# Fitting a nanobody to a PemK/MazF family toxin

How can a binder cover greasy side chains without leaving nearby polar groups short of partners? That is the problem posed by this type II toxin-antitoxin system toxin of the PemK/MazF family, from Hyphomicrobiales. The site combines a loop of prolines and phenylalanines with exposed leucines and positively charged residues.

Target sequence: MICDFADIVVVPFPFTDQPITKRRPAMVFSSTEFNSETGQTVLAMITTAAAGNWPNDVEIVDTRSAGLDHQSFVRWKMFTLPNQLVLRKVGTLSEGDMNGLRRSTRSSFPACTT

Starting nanobody: EVQLVESGGGLVQPGGSLRLSCAASGSIDLIIGMAWYRQAPGKGRELVAGIAYFSNTDYADSVKGRFTISRDNAKNTLYLQMNSLRPEDTAVYYCAFEKLNKEDEKPERYWGQGTLVTVSS

Modelled complex:
């Protein structure tokens, strides 16, 4: 499916023995226009734990708007999928979480300024 | 359907190296991950190394630091570089691809025929 920046989506996760880990949430980082024109979606990983102490993780404060039921963080572990592997949308970041995301984006991606 | 053909197995002395290859053909769209499994005589098949669509790799503890999984997307080929081989690495090694079934959103796993690796002096 085709989604937009800051949408929270479900993507498949391969080679797992447990059904609950066969799908994972991720945040859409690329625009609808990019996703539609290229057939690809750029995503950031969502994690429920600060394992590995990754820099500039963004806490999702409004998990309900994001369609998440646990404490969650956007991690700048980025990847690209064909649109067909974006299975469904479960929510969108709140405006408050968008502000936290923008601050982290500026510090993590120096080319992203005004 | 996906067809997988492994190569590169053989006999090697302890401490030696081998490189396994797995060529994929057929309907290779919607591949979500690739992995190497192994099965020693009298044992179950176990995951050795896996690589997902976002280049996230995972290794069995027994091979960490010795084995390296990699892929060549242009050739649709999966590799396993095996260094510092030990007798306990003796097994049939299987390539596996998982393809997403769009109808039910469940992974479908495809297997190669296997390639024998024997580590013996």
């Amino acid at each position: 499916m085709i989604c937009d920046f800051a949408d929270i989506v479900v993507v498949p996760f391969p080679f797992t023995d447990q059904p609950i880990t066969k799908r994972r949430p991720a945040m859409v980082f690329s625009s609808t226009e990019f996703n539609s024109e290229t057939g690809q979606t750029v995503l950031a990983m969502i994690t429920t734990a600060a394992a590995g102490n990754w820099p500039n993780d963004v806490e999702i404060v409004d998990t309900r708007s994001a369609g998440l039921d646990h404490q969650s963080f956007v991690r700048w572990k980025m990847f690209t999928l064909p649109n067909q592997l974006v299975l469904r949308k479960v929510g969108t970041l709140s405006e408050g979480d968008m502000n936290g995301l923008r601050r982290s984006t500026r510090s993590s991606f120096p080319a992203c300024t005004t | 359907e996906v067809q997988l053909v492994e190569s590169g197995g053989g006999l090697v002395q302890p401490g030696g190296s081998l490189r396994l290859s797995c060529a994929a053909s057929g309907s290779i769209d919607l591949i979500i991950g690739m992995a190497w499994y192994r099965q020693a005589p009298g044992k179950g098949r176990e995951l050795v190394a896996g690589i997902a669509y976002f280049s996230n790799t995972d290794y069995a503890d027994s091979v960490k630091g010795r084995f390296t999984i990699s892929r060549d997307n242009a050739k649709n080929t999966l590799y396993l570089q095996m260094n510092s081989l030990r007798p306990e690495d003796t097994a049939v090694y299987y390539c596996a691809f998982e393809k997403l079934n769009k109808e039910d959103e469940k992974p479908e796993r495809y297997w190669g025929q296997g390639t024998l690796v024997t580590v013996s002096s």

Numbering runs sequentially along each chain, rather than by an antibody scheme. Every structure and every change in binding here is computed, not measured at the bench. Each trial makes replacements in the nanobody and is compared with the current lead, initially the starting design.

## Trial 1

Q: The binder's Ala35 (CDR1) and Ala96 (CDR3) touch the target's Phe15, and Ala52 (CDR2) touches its Pro14. What do A35Y, A52I and A96N do?

A: Predicted binding is reduced, and no reliable pose emerges. Enlarging all three side chains may crowd the target loop, but none can be singled out.

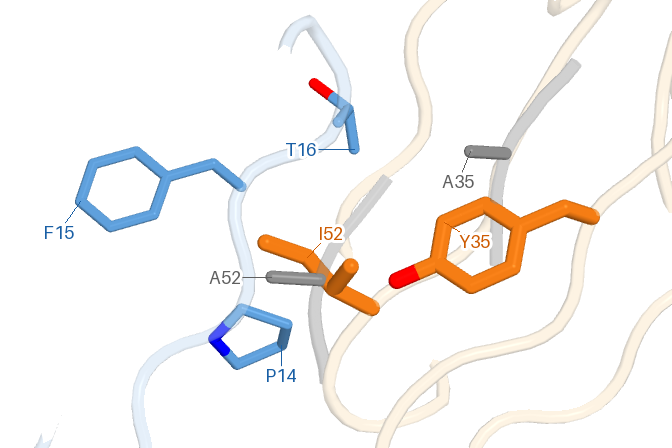
A52I and A35Y near the target's Pro14, Phe15 and Thr16, with old side chains gray, new ones orange and target residues blue. Throughout, dashed lines are the polar contacts of just the one model drawn; the text follows the consensus of the predictions, so the two can differ.

## Trial 2

Q: Gly33 (CDR1) grazes the target's Pro14 and Phe15. Tyr53 (CDR2) hydrogen-bonds to the target's Pro12 backbone and rests against Pro12, Phe79 and Leu81, while Leu100 (CDR3) meets Pro12 and Leu85. How do G33A, Y53F and L100F fare?

A: They come out behind in the prediction, with the binder's placement uncertain. Losing the tyrosine hydroxyl could matter, as could the added bulk.

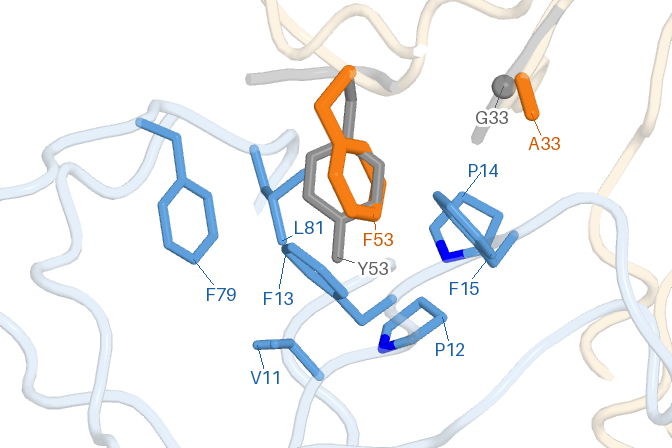
Y53F and G33A beside the target's Pro12, Pro14, Phe15 and Phe79.

## Trial 3

Q: What if Y53K replaces that same tyrosine, while A96L enlarges an alanine touching the target's Phe15?

A: The variant is predicted to bind much more weakly and has no dependable pose. Lysine plausibly suits the nonpolar patch poorly, though Leu96 may contribute.

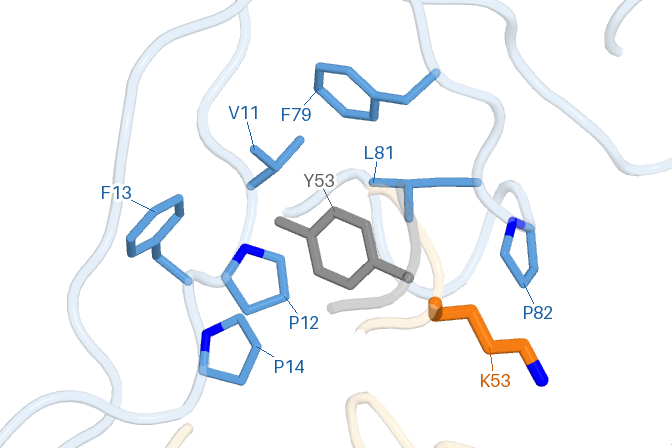
Y53K among the target's Pro12, Phe79 and Leu81.

## Trial 4

Q: Ala52 touches the target's Pro14, and Phe97 (CDR3) only brushes its Phe15. What comes of A52I with F97L?

A: Predicted binding is greatly improved, and this becomes the current lead. Ile52 spans the target's Phe13, Pro14 and Phe15. Leu97 remains peripheral, and the binder's Ala96 loses its Phe15 contact. Fuller hydrophobic coverage by isoleucine is the likely benefit, although neither replacement is tested alone.

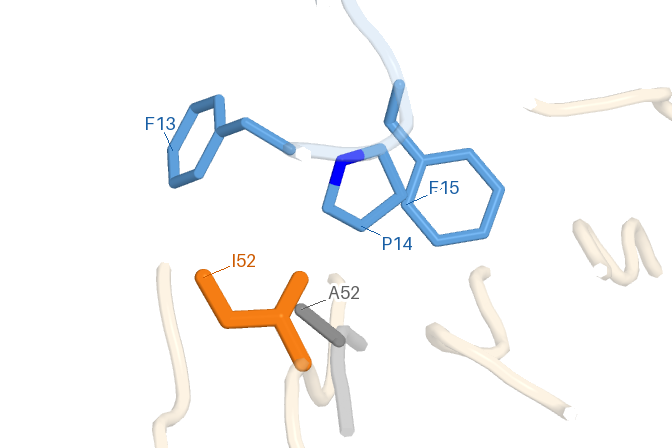
A52I against the target's Phe13, Pro14 and Phe15.

## Trial 5

Q: Gly33 skims the target loop, and Asn56 (CDR2) skims the target's Lys77, Met78 and Phe79. Glu98 (CDR3) lies against Pro14 and Phe15, hydrogen-bonding to the Phe15 backbone. What about G33D, N56T and E98P?

A: The set is expected to hurt badly and yields no trustworthy pose. Proline cannot supply glutamate's hydrogen bond, and Asp33 would bring charge to a greasy surface. Either might be responsible.

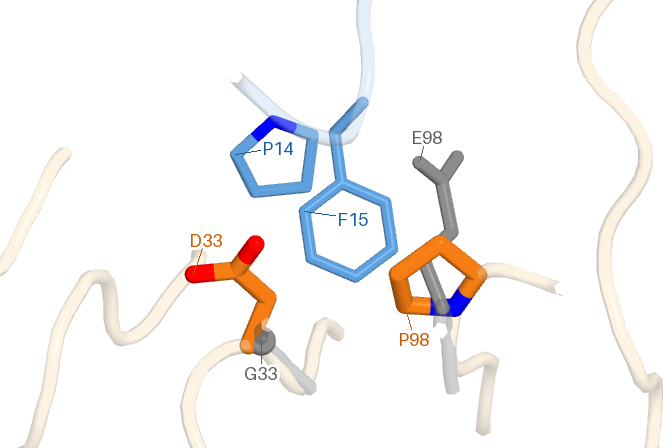
G33D and E98P, overlaid on the earlier pose, near the target's Pro14 and Phe15.

## Trial 6

Q: Pro107 (CDR3) sits against the target's Pro12 and Lys22, and Gly33 borders its Pro14 and Phe15. How does G33L with P107R compare?

A: It falls far behind in the prediction, without a settled pose. Leucine may not fit, while arginine removes proline's rigidity and adds positive charge near a target lysine.

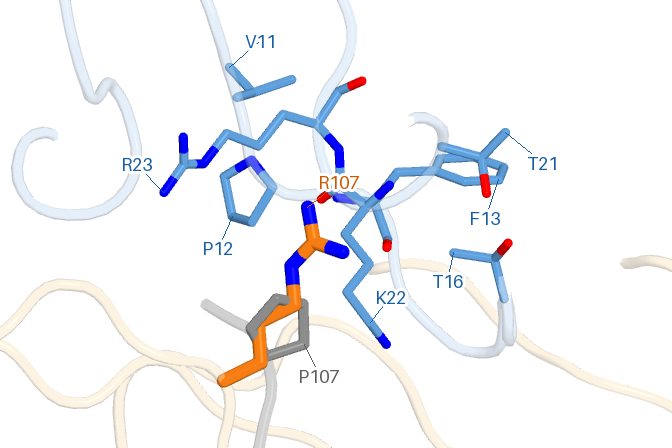
P107R, overlaid on the earlier pose, near the target's Pro12, Lys22 and Arg23.

## Trial 7

Q: Ile32 (CDR1) nestles among the target's Pro12, Pro14 and Leu85. What does I32K do alone?

A: Predicted binding is sharply reduced, and the binder cannot be placed confidently. These nonpolar neighbors offer little compensation for stripping water from a charged amine, which probably explains the loss.

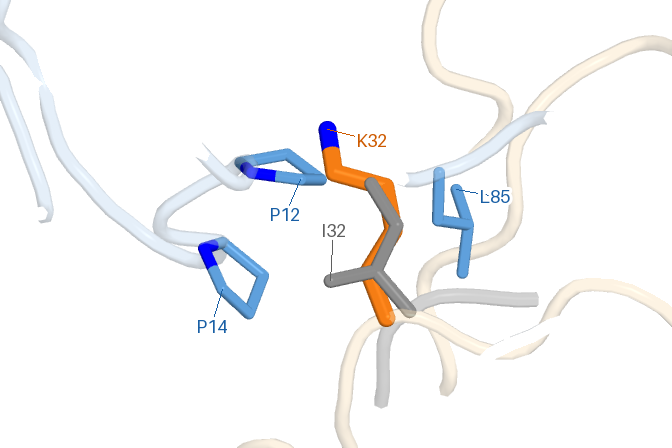
I32K among the target's Pro12, Pro14 and Leu85.

## Trial 8

Q: What happens when I32K is joined by E98W, replacing the glutamate bonded to the target's Phe15 backbone?

A: This too is predicted to bind far more weakly, with no reliable pose. Lys32 is damaging enough alone, so little can be inferred about tryptophan.

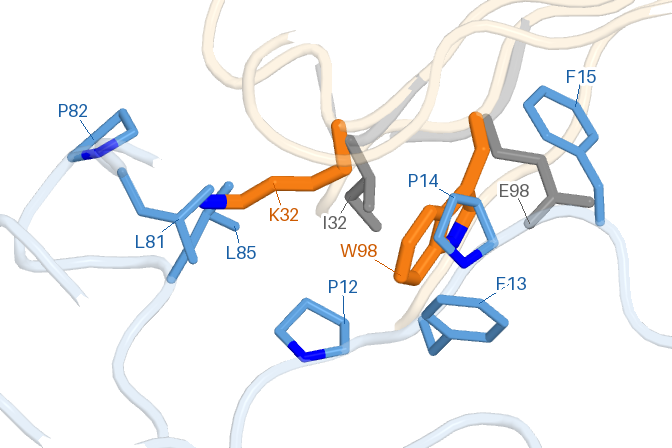
E98W and I32K, overlaid on the earlier pose, near the target's Pro12, Pro14, Phe15 and Leu85.

## Trial 9

Q: Ala35 touches the target's Phe15, Asn56 grazes its Lys77 to Phe79 stretch, and Leu100 covers its Pro12, Leu85 and Leu87. What follows from A35L, N56P and L100G?

A: Predicted binding is heavily reduced, leaving the pose unresolved. Glycine gives up a hydrophobic side chain, Leu35 may crowd Phe15, and proline may distort CDR2. Their effects cannot be separated.

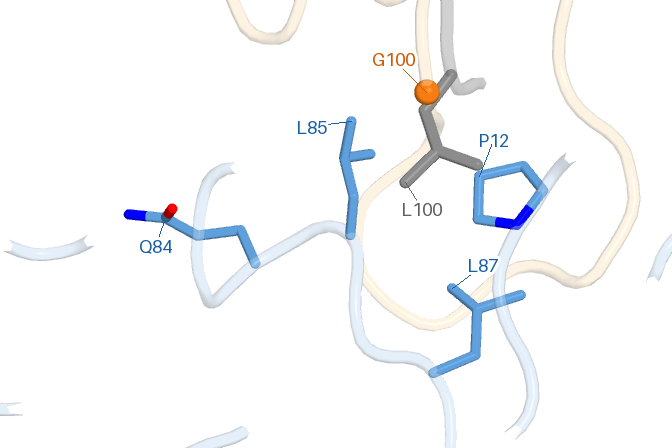
L100G beside the target's Pro12, Leu85 and Leu87.

## Trial 10

Q: Asn56 lightly touches the target's Lys77 to Phe79 stretch, while Glu98 bonds to its Phe15 backbone. How do N56Q and E98F fare?

A: They come out far behind in the prediction. Gln56 makes only glancing contacts. Phe98 touches the target's Pro14 and Ile20, but the hydrogen bond disappears. Also lost are the binder's Tyr37 contact with Phe15, its Pro107 contact with Lys22 and its Glu105 salt bridge to Arg88. The ring seems a poor substitute for a polar anchor.

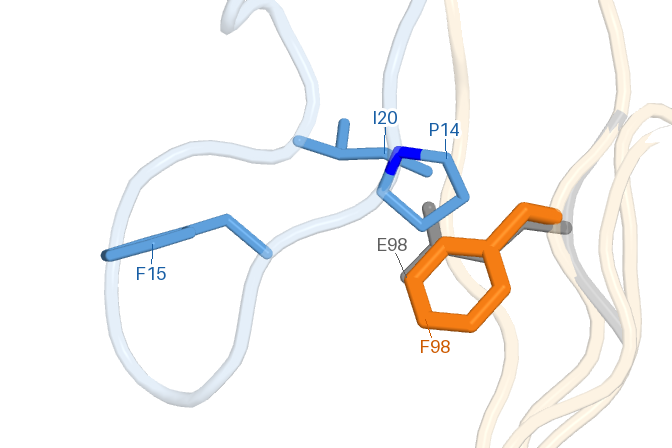
E98F near the target's Pro14, Phe15 and Ile20.

## Trial 11

Q: What does N56Q do alone, from that same position at the edge of the target's Lys77?

A: It is predicted to bind more tightly and becomes the current lead. Gln56 now rests against Lys77, probably thanks to its extra methylene. This points to E98F as the liability in trial 10.

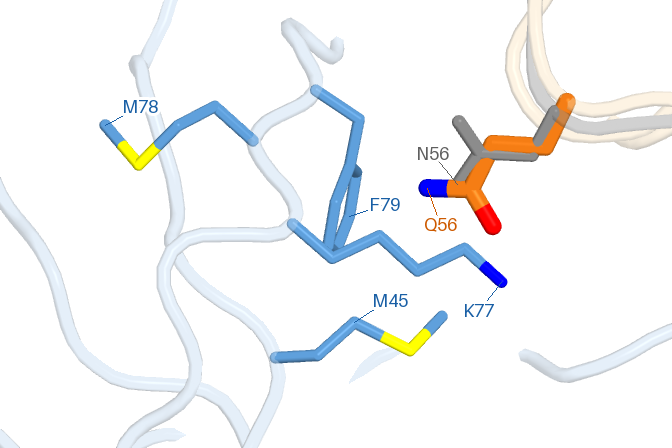
N56Q beside the target's Met45, Lys77, Met78 and Phe79.

## Trial 12

Q: Ala35 offers the target's Phe15 just a methyl group. What is the effect of A35Y alone?

A: It is expected to hurt considerably. The pose shifts, and Tyr35 merely brushes the target's Pro14. New contacts form, including a hydrogen bond from the binder's Glu98 to the target's Thr21, but the binder's Leu30, Tyr37 and Ile52 lose Leu85, Phe15 and Phe13, respectively. Tyrosine probably takes space that Phe15 needs.

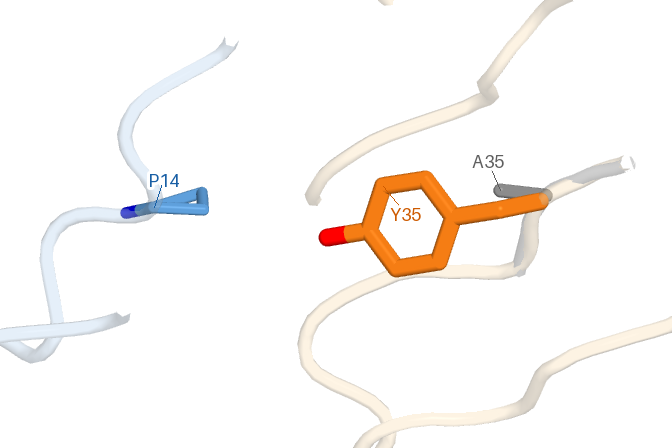
A35Y near the target's Pro14, with the old binder overlaid on the new pose.

## Trial 13

Q: Ile52 covers the target's Phe13 to Phe15, Phe54 (CDR2) now only grazes its Thr80, and Arg109 (CDR3) lies against its Phe15. What about I52F, F54S and R109D?

A: Predicted binding is much reduced, and no convincing pose appears. Phe52 may be too bulky, and the short Asp109 would struggle to cover a ring as arginine does. Neither explanation is isolated.

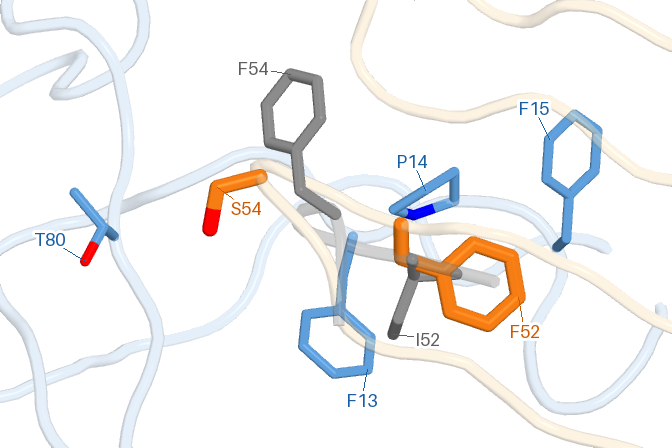
I52F and F54S near the target's Phe13, Pro14, Phe15 and Thr80.

## Trial 14

Q: Leu30 (CDR1) touches the target's helical Gln84 and Leu85, Ile32 meets its Pro12, Pro14 and Leu85, and Thr57 (CDR2) has no steady partner. How do L30N, I32V and T57I compare?

A: The variant is predicted to bind far more weakly, and its placement is uncertain. Both CDR1 replacements thin the hydrophobic cover over Leu85, a possible cause.

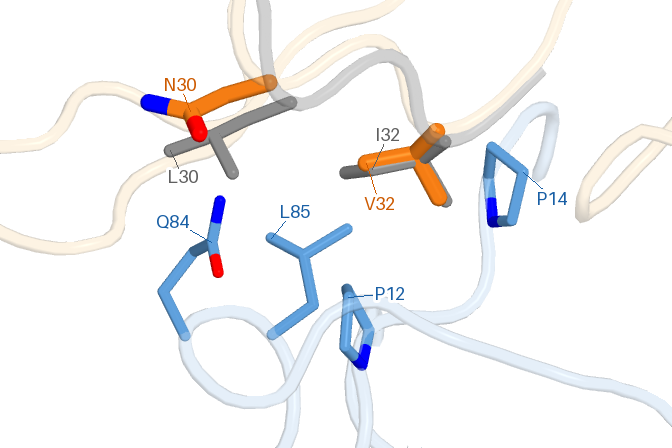
I32V and L30N beside the target's Pro12, Pro14, Gln84 and Leu85.

## Trial 15

Q: Phe54 grazes the target's Thr80, Glu98 bonds to its Phe15 backbone, and Lys106 (CDR3) brushes its Arg23. What do F54A, E98D and K106A do?

A: They come out ahead in the prediction and are carried into the current lead. Asp98 keeps the packing and the hydrogen bond, Ala54 has no steady contact, and Ala106 skims the target's Lys22 and Arg23. The binder's Asp104 gains a backbone hydrogen bond with Arg23, and its Pro107 reaches Pro14. A shorter acid or less positive charge may let CDR3 settle closer, but the credit belongs to the set.

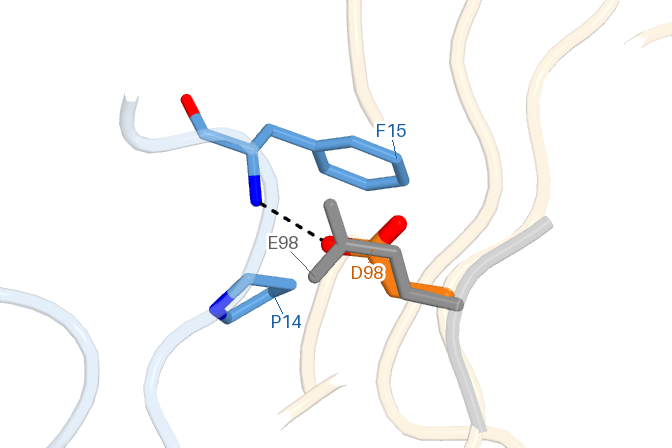
E98D beside the target's Pro14 and Phe15.

## Trial 16

Q: Ile32 meets the target's Pro12, Pro14 and Leu85, Leu97 grazes its Phe15, and Lys102 (CDR3) has no steady contact. What comes of I32V, L97F and K102R?

A: Predicted binding is greatly reduced. Val32 keeps the same partners, while Phe97 and Arg102 have no lasting ones. The binder's Leu100 loses the target's Leu87, and its Glu105 loses bonds to Arg23 and Arg88, suggesting that CDR3 is disturbed.

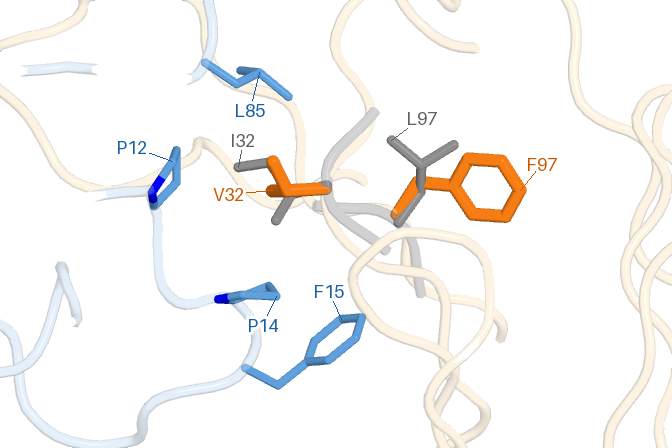
I32V and L97F near the target's Pro12, Pro14, Phe15 and Leu85.

## Trial 17

Q: Neither Asp58 (CDR2) nor Lys102 steadily touches the target. How does D58V with K102R fare?

A: The pair is expected to hurt substantially. Neither new residue engages the target. The binder's Tyr53 gains Pro14, but its Leu100 leaves Pro12, and its Asp104 and Glu105 lose their backbone bonds with Arg23. The effect appears indirect.

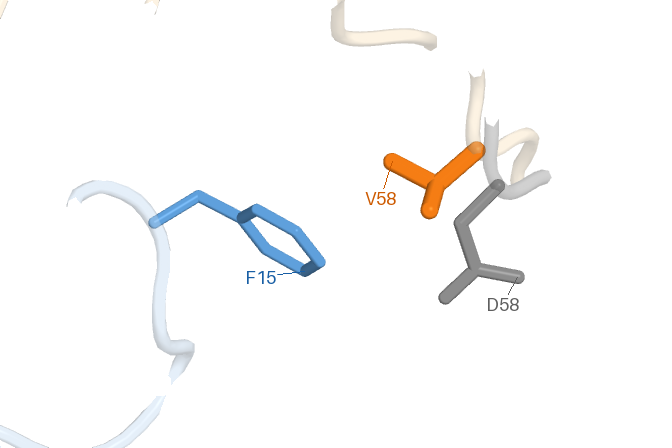
D58V with the target's Phe15.

## Trial 18

Q: What does K102R do alone, keeping the positive charge at a position with no steady target contact?

A: It comes out far behind in the prediction. Arg102 still has no partner, so direct contacts do not explain this. The binder's Tyr53 gains packing with the target's Pro12, but its Leu100 loses Pro12 and Leu87, and its Asp104 loses the Arg23 bond. Arginine may reshape CDR3, and could account for trials 16 and 17 by itself.

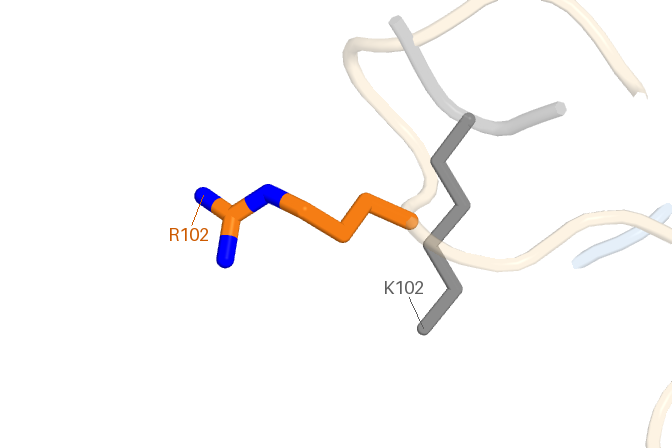
K102R, with no target residue close enough to draw.

## Trial 19

Q: Ile32 touches the target's Pro12, Pro14 and Leu85, whereas Ala54 and Lys102 have no steady partners. What about I32V, A54G and K102R?

A: Predicted binding is again much reduced. Val32 loses Leu85, and Gly54 and Arg102 remain unengaged. The binder's Leu100 leaves Pro12, its Pro107 leaves Pro14, and its Glu105 salt bridge to Arg88 breaks. With Arg102 present, the other replacements cannot be judged.

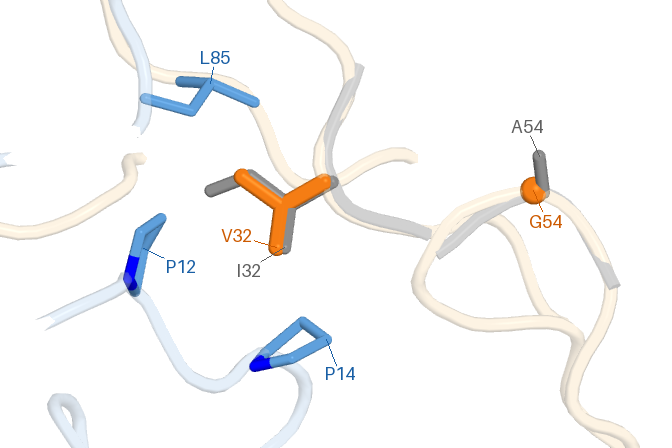
I32V and A54G near the target's Pro12, Pro14 and Leu85.

## What this target wants

The best design comes from trial 15 and carries A52I, F54A, N56Q, F97L, E98D and K106A. It is predicted to bind much more tightly than the start, with a confidently modelled interface.

Final nanobody: EVQLVESGGGLVQPGGSLRLSCAASGSIDLIIGMAWYRQAPGKGRELVAGIIYASQTDYADSVKGRFTISRDNAKNTLYLQMNSLRPEDTAVYYCALDKLNKEDEAPERYWGQGTLVTVSS

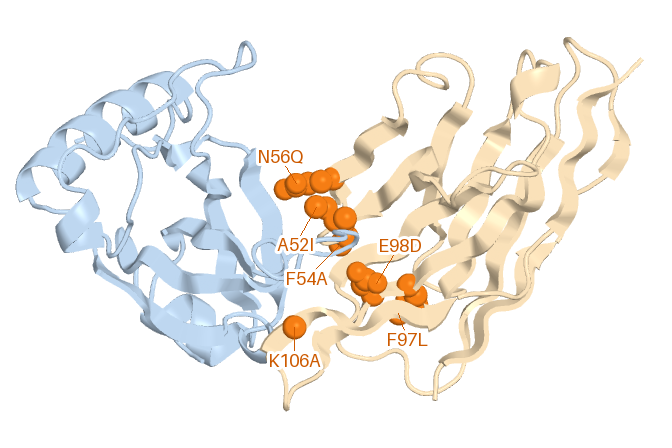
The final complex, with the target pale blue, the binder pale orange and side chains that differ from the start as orange spheres.

The predictions favor closely fitted hydrophobic cover over the target's Pro12 to Phe15 loop and its Leu85 and Leu87. The binder's Leu30, Ile32, Ile52, Leu100 and Pro107 provide it, while a small Ala35 and the long Arg109 flank Phe15.

The favored designs also supply polar partners. The binder's Tyr53 bonds to the target's Pro12 backbone while covering Phe79 and Leu81, and an acid at binder position 98 bonds to the Phe15 backbone. The binder's Asp104 and Glu105 make backbone hydrogen bonds with the target's Arg23, and Glu105 pairs with its Arg88. Glutamine is preferred to asparagine at binder position 56.

The predictions argue against lysine at binder position 32, tyrosine at 35, arginine at 102 and, less directly, phenylalanine at 98. Position 102 shows that even a conservative replacement with no steady target contact can carry a large predicted cost.